The target was the phage gp6-like head-tail connector protein from Alphaproteobacteria, and the binder was a 92-residue minibinder.

Target sequence: MPLVSLETLKFRGKIDYTEAQLAVLLADAEAIVIDYLKRPDHGWTESTVPGEVRAAIVRVAVLMLDQTTSDKPVQFLDEGVVALLERHRDPALR

Starting binder sequence: SSELRRYIRRLIRRSRNTVRAYNAFLRAAERGEVKLSEDDYRRLARAKRRLKYVIDRTADSPDEEIRRLARELRDIRFDLVVVIARYAAQLQ

Predicted complex (target, then binder):
């Protein structure tokens, strides 16, 4: 079950994408954040996900939608997002 | 117009092959079998821009078949958006 609703993303993205396409981007954004946290078995739902984790997923999805014409790789997990996620990262991975 | 339709069909085939190849490459990179390069990222980004260029010039064509092909290009371009995002994530 997705941790972030499509409606959250629709107000941040361009109208050129279908709901199915937005769902793919959301799933990928969630996977990036959860993989960074090292919490594949987090047990969260849309209603229980920490606000910082939800915000990070939205941020990554927006960056995917807003990819520029730049040839430089997009940095999805910028310094601010990483700071928000640190308290939720599995401490065993330090 | 006939030449344009053949060009777009060729572009569709090449772009699908690119998506398939880089999805396979990403899986191999996850297994540690290859290393991702920024040169490949740049190639993918250029491919995405080329598709947009063609889509923008064909989406409103009076030719119904060209409009259909442009919609197919748009779907493939989305597949490239996903591949590029996954590529950037693995480079980090």
């Amino acid at each position: 079950m997705p941790l972030v609703s499509l409606e959250t993303l629709k107000f941040r993205g361009k109208i050129d994408y279908t709901e199915a396409q937005l769902a793919v981007l959301l799933a990928d954004a969630e996977a990036i954040v959860i993989d960074y946290l090292k919490r594949p078995d987090h047990g969260w739902t849309e209603s229980t996900v920490p606000g910082e984790v939800r915000a990070a997923i939205v941020r990554v999805a927006v960056l995917m939608l807003d990819q520029t014409t730049s040839d430089k790789p997009v940095q999805f997990l910028d310094e601010g997002v990483v700071a928000l996620l640190e308290r939720h990262r599995d401490p065993a991975l330090r | 117009s006939s030449e344009l339709r053949r060009y777009i069909r060729r572009l569709i085939r090449r772009s699908r092959n690119t998506v398939r190849a880089y999805n396979a490459f990403l899986r191999a990179a996850e297994r540690g079998e290859v290393k991702l390069s920024e040169d490949d990222y740049r190639r993918l980004a250029r491919a995405k821009r080329r598709l947009k260029y063609v889509i923008d010039r064909t989406a409103d064509s009076p030719d119904e078949e060209i409009r259909r092909l442009a919609r197919e290009l748009r779907d493939i371009r989305f597949d490239l958006v996903v591949v590029i995002a996954r590529y950037a994530a693995q480079l980090q």

All structures described here were computed rather than measured, and every outcome is likewise a model's score for the predicted interface, with no experiment behind it.

The first candidate carried the mutation p.Ala45Leu, on helix 2 of the binder. By the score it was level with the starting sequence, which therefore remained the working design. Ala45 had made no lasting contact with the target, and the leucine came only loosely near the target's Ser70 and Asp71. Elsewhere, the binder's Val82 gained a contact with Val24 of the target. A larger hydrophobic side chain probably gained little here because it found no firm partner.

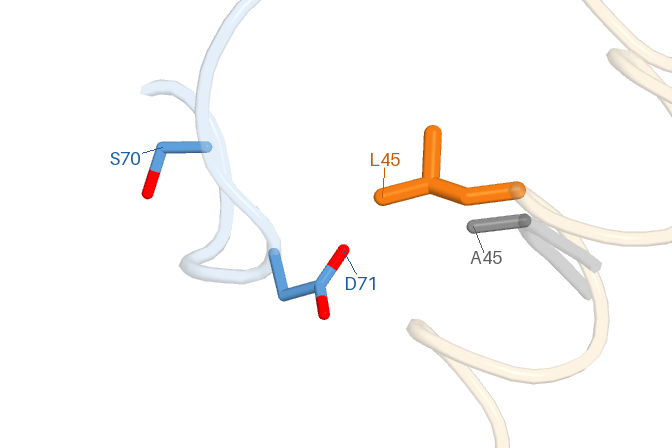
Close-up of p.Ala45Leu with target residues Ser70 and Asp71; the old side chain is gray, the new one orange and the target's residues blue. Here and below, any dashes link polar atoms that lie close in one sampled model; the discussion ignores those that don't recur across predictions.

The next candidate, p.Ala85Pro, altered helix 3. It was inferior by a large margin and was dropped. Ala85 had sat against the target's Met64 and Phe76, a small side chain on a hydrophobic patch, whereas the proline could not be placed with confidence. Proline fits poorly within a helix, so a disturbed helix 3 is the likely reason.

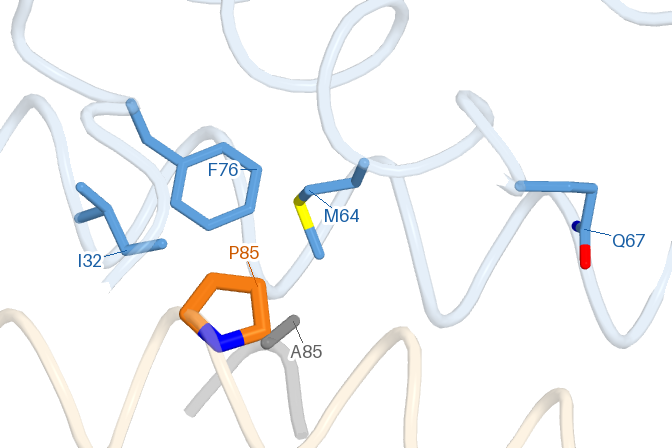
Close-up of p.Ala85Pro with target residues Ile32, Met64, Gln67 and Phe76.

In p.Leu91Thr, the mutation lay near the end of helix 3. The candidate was predicted to bind about as tightly as the working design, which was kept. Leu91 had rested on the target's Pro73; the shorter, more polar threonine only grazed it, and the binder's Glu38 lost its own contact with that proline. The unchanged score suggests that these contacts contributed little.

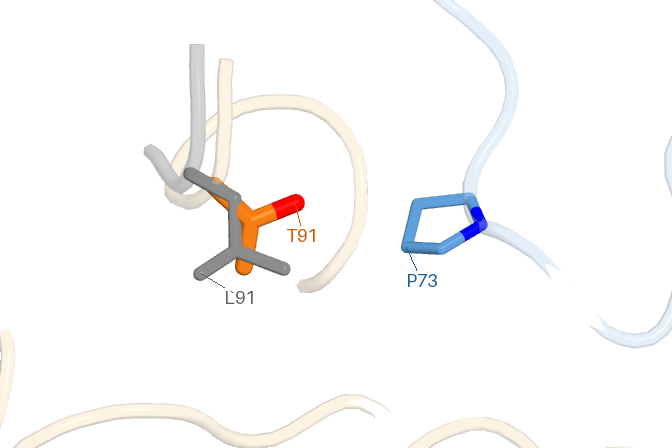
Close-up of p.Leu91Thr with target residue Pro73.

The mutation p.Phe78Met, also on helix 3, gave a far poorer predicted binder, and it was not retained. Phe78 had been in contact with Tyr17, Gln21, Val24 and Leu25 of the target, whereas the model gave no reliable position for the methionine. Both side chains are hydrophobic, so the loss may reflect the broad, rigid aromatic ring, which methionine lacks.

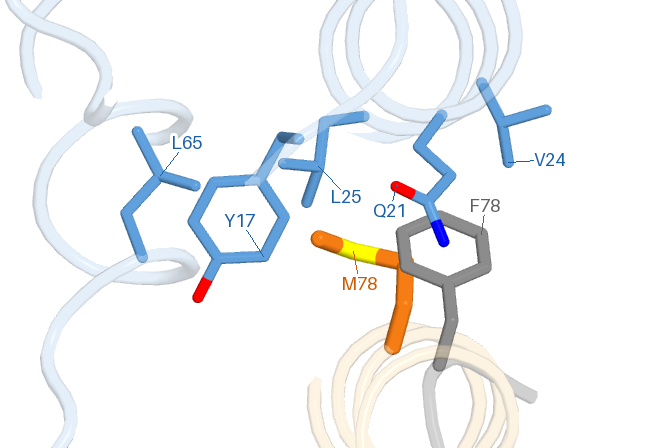
Close-up of p.Phe78Met with target residues Tyr17, Gln21, Val24, Leu25 and Leu65.

With p.Glu38Arg, a helix 2 position had its charge reversed. The score hardly moved, and the working design stood. Glu38 had touched the target's Pro73, and the arginine kept only a marginal contact with it. Since proline carries no charge, it offered neither side chain an ionic partner, which may be why the reversal mattered so little.

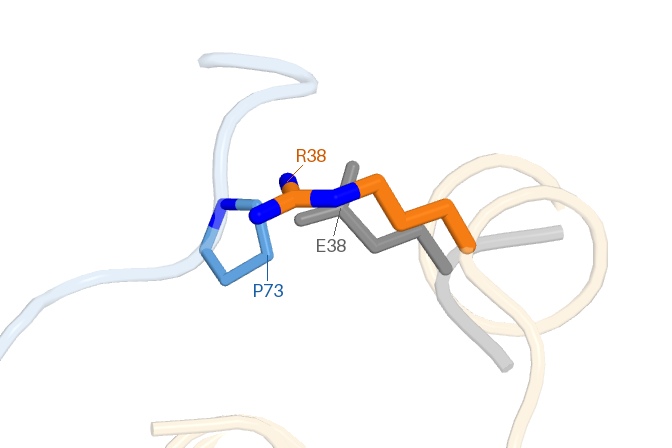
Close-up of p.Glu38Arg with target residue Pro73.

The candidate p.Val81Ala shortened a side chain on helix 3. It was predicted to bind more weakly, and the mutation was discarded. Val81 had lain loosely beside the target's Tyr17, Leu25, Met64 and Gln67, while the alanine was not confidently modelled. Loss of hydrophobic bulk beside these residues is a plausible cause.

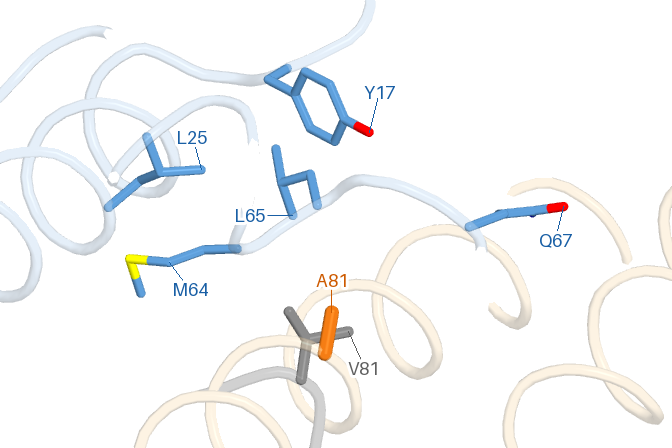
Close-up of p.Val81Ala with target residues Tyr17, Leu25, Met64, Leu65 and Gln67.

For p.Ala88Tyr, a small residue on helix 3 was exchanged for a large aromatic one. The candidate was superior by a wide margin and became the working design. Ala88 had touched only Pro73 of the target. Tyr88 instead lay against Gln75, Phe76 and Leu77, and its side chain formed a hydrogen bond with the backbone of Leu77. The predicted placement of the binder also shifted: Asp75 gained a hydrogen bond to the target's Gln21, Val81 packed against Met64 and Arg86 against Asp28, while Glu38 lost Pro73 and Tyr41 lost Asp71 and Lys72. The tyrosine's ring and hydroxyl probably suited this partly hydrophobic loop, although the shift prevents the gain from being assigned to its contacts alone.

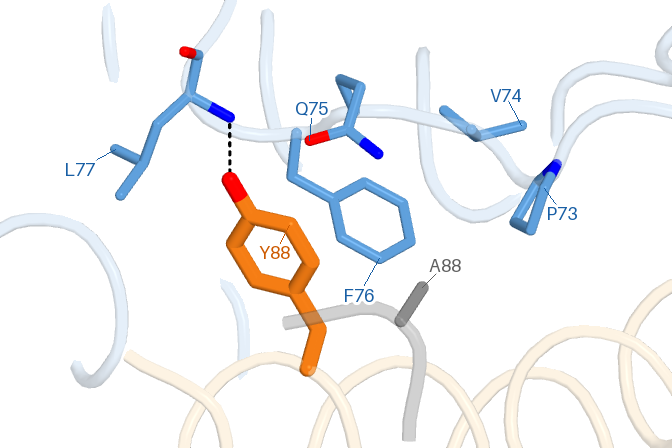
Close-up of p.Ala88Tyr with target residues Pro73, Val74, Gln75, Phe76 and Leu77.

On helix 2, p.Lys48His produced a candidate that was inferior by the score, so Lys48 was restored. The lysine side chain had made a hydrogen bond to the backbone of the target's Asp66; the histidine packed against Gln67 instead. Arg77 gained hydrogen bonds to Tyr17 and to the backbone of Leu65, and Tyr88 gained one to Gln75, but Asp75 lost its bond to Gln21. These new bonds did not offset the change, perhaps because histidine is shorter than lysine and less reliably charged.

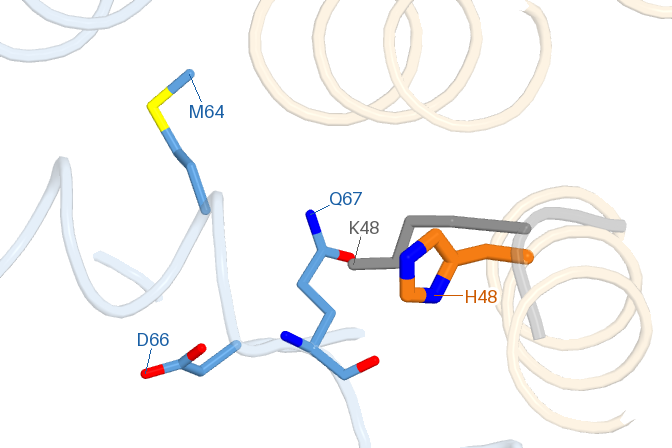
Close-up of p.Lys48His with target residues Met64, Asp66 and Gln67.

The mutation p.Lys52Glu replaced a positive charge with a negative one, again on helix 2. The result was a much poorer predicted binder, and it went no further. Lys52 had packed against the target's Gln67, but no dependable position was found for the glutamate. Asp66 is next to Gln67 in the target sequence, so a negative charge may have been unwelcome in this region.

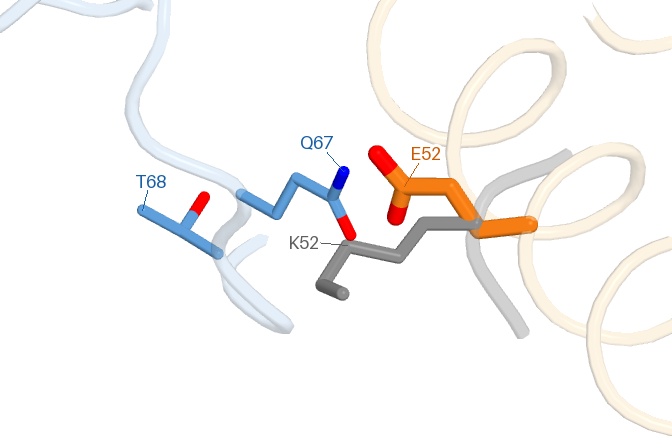
Close-up of p.Lys52Glu with target residues Gln67 and Thr68.

In p.Arg77Ala, a long, charged side chain on helix 3 was cut back to a methyl group. The candidate was predicted to bind more weakly than the working design, which was left unchanged. Arg77 had made only slight contact with the target's Tyr17 and Gln67, and the alanine made none that lasted. New contacts arose from Tyr41 and Ile84 to Val74 and from Lys52 to Thr69, yet they did not compensate. Loss of the arginine's reach and positive charge is the simplest explanation.

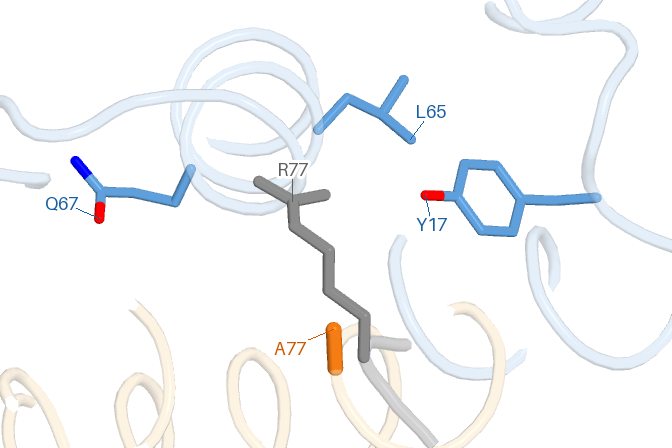
Close-up of p.Arg77Ala with target residues Tyr17, Leu65 and Gln67.

The candidate p.Tyr88Gly removed the side chain at position 88 altogether. It fell far below the working design and was rejected. The contacts of Tyr88 with Gln75, Phe76 and Leu77 disappeared, as did its hydrogen bond to the backbone of Leu77, and the binder's placement shifted again. Lys52 gained packing and a backbone hydrogen bond at the target's Thr69, which was not enough. Besides losing the aromatic ring, the helix may have been loosened by glycine, and the two effects cannot be separated.

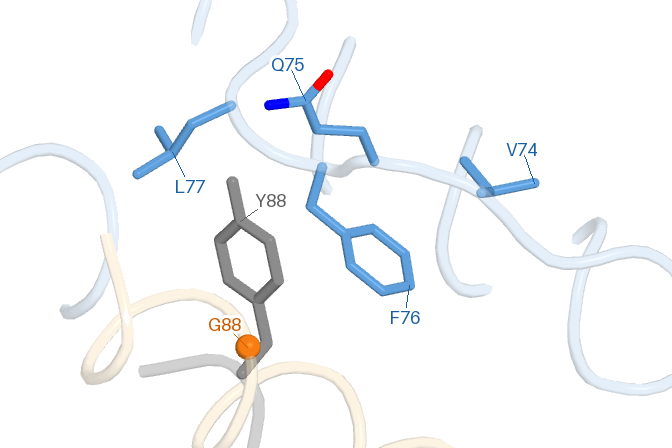
Close-up of p.Tyr88Gly with target residues Val74, Gln75, Phe76 and Leu77.

At position 82 of helix 3, p.Val82Tyr introduced a bulky aromatic side chain. By the score this was a far inferior candidate, and valine was kept. Val82 had packed against the target's Val24, whereas the tyrosine had no settled position in the model. Its size was probably too great for the space available.

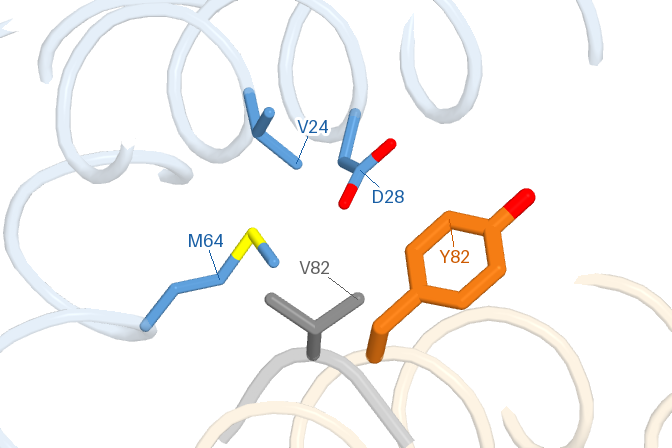
Close-up of p.Val82Tyr with target residues Val24, Asp28 and Met64.

A different replacement at the same position, p.Val82Met, was a better predicted binder and became the working design. The methionine kept the contact with Val24 and added Leu25 and Met64. Lys52 gained Ser70, and both Ile84 and Tyr88 gained Val74, while Val81 lost Met64. A longer but slender and flexible hydrophobic side chain seems to have reached more of this surface without the bulk of tyrosine.

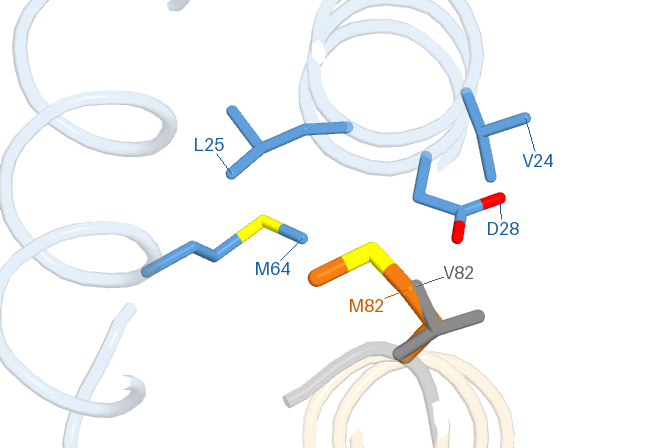
Close-up of p.Val82Met with target residues Val24, Leu25, Asp28 and Met64.

The mutation p.Ala45Leu was then tried again, now in the presence of Tyr88 and Met82. This time the candidate was superior by the score, and it was adopted as the working design. Neither the alanine nor the leucine made a lasting contact with the target, so the contacts do not explain the gain. The benefit may depend on the altered background, but that was not isolated.

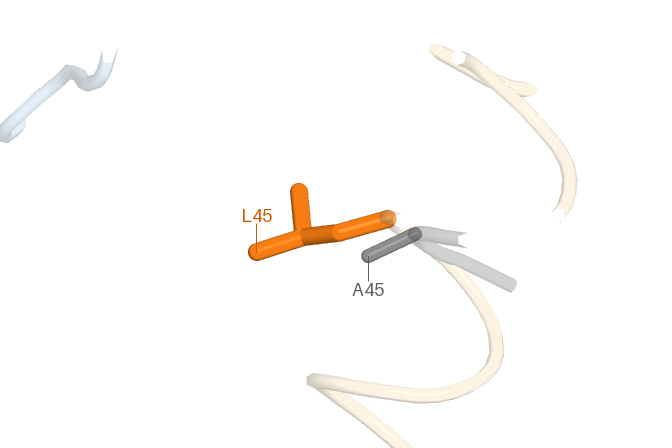
Close-up of p.Ala45Leu in the later background, with no target residue close enough to be drawn.

On helix 3, p.Arg74Asp reversed another charge. It was predicted to bind far more weakly and was not carried forward. Arg74 had lain at the edge of the target's Asp16; the aspartate came only marginally near Tyr17. Lys48 also lost its packing on Gln67, and Arg77 lost both a salt bridge with Asp71 and a hydrogen bond to the backbone of Ser70, though it gained a contact with Thr68. Placing a negative charge near Asp16 was probably unfavorable.

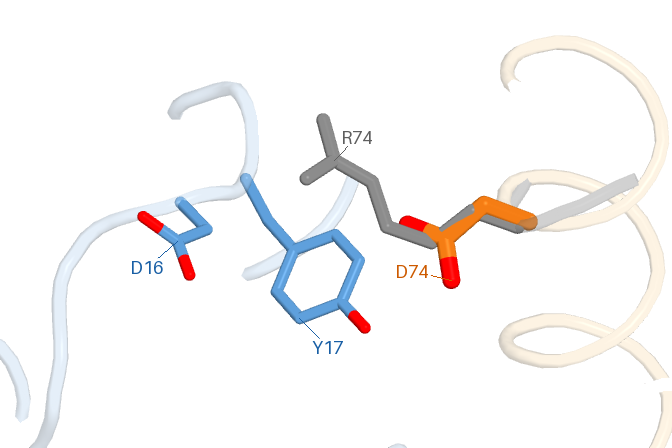
Close-up of p.Arg74Asp with target residues Asp16 and Tyr17.

With p.Ala85Phe, position 85 received a large aromatic side chain. The candidate was inferior by a large margin, and Ala85 was retained. The phenylalanine kept Met64 and Phe76 and added Ile32, Gln67 and Val74, and Ala89 gained Phe76, but Tyr88 lost Gln75 and Leu77. More contacts did not mean a better score here, possibly because the added bulk crowded its surroundings.

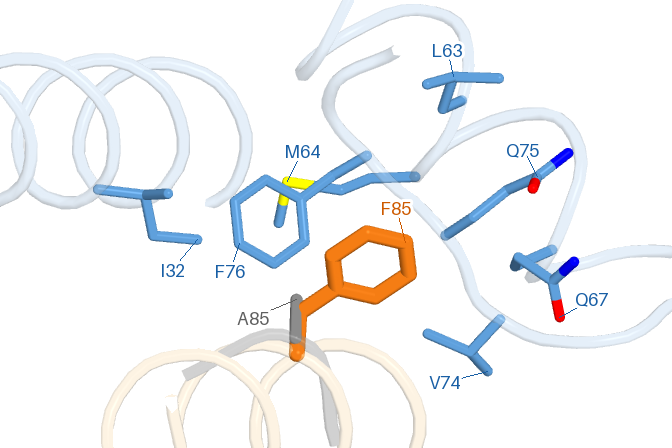
Close-up of p.Ala85Phe with target residues Ile32, Leu63, Met64, Gln67, Val74, Gln75 and Phe76.

The best design overall was therefore the starting sequence with p.Ala45Leu/p.Val82Met/p.Ala88Tyr, which was superior to the start by a wide margin.

Final binder sequence: SSELRRYIRRLIRRSRNTVRAYNAFLRAAERGEVKLSEDDYRRLLRAKRRLKYVIDRTADSPDEEIRRLARELRDIRFDLVMVIARYYAQLQ

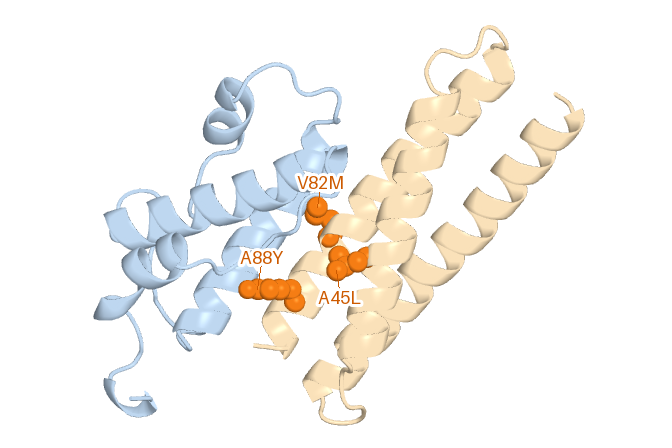
The whole final complex, with the target pale blue, the binder pale orange and the side chains that differ from the start shown as orange spheres.

For this target, the predictions favor a binder whose helix 3 presents a mainly hydrophobic face. Position 78 calls for phenylalanine, against Tyr17, Gln21, Leu25 and Thr68 of the target; methionine was a poor substitute. Position 81 favors valine over alanine, and position 82 a slender hydrophobic side chain, with methionine ahead of valine and tyrosine well behind. Position 85 should stay small, since both proline and phenylalanine scored far worse than alanine. Position 88 favors tyrosine against Gln75, Phe76 and Leu77, with alanine and glycine much poorer, although the binder's placement shifted in both comparisons.

Around this face, positive charge is favored. In the final model, Lys48 and Arg77 both form salt bridges with the target's Asp71, and Lys52 packs against Thr69, Ser70 and Asp71. Histidine at 48 and alanine at 77 were predicted to be weaker, and acidic residues at 52 and 74 much weaker, so negative charge is best avoided at those two positions. Contacts with Pro73 appear dispensable: changes at 38 and 91 made little difference, and the final interface does not rely on that residue. Leucine at 45 helped only in the later background, for reasons the contacts leave open.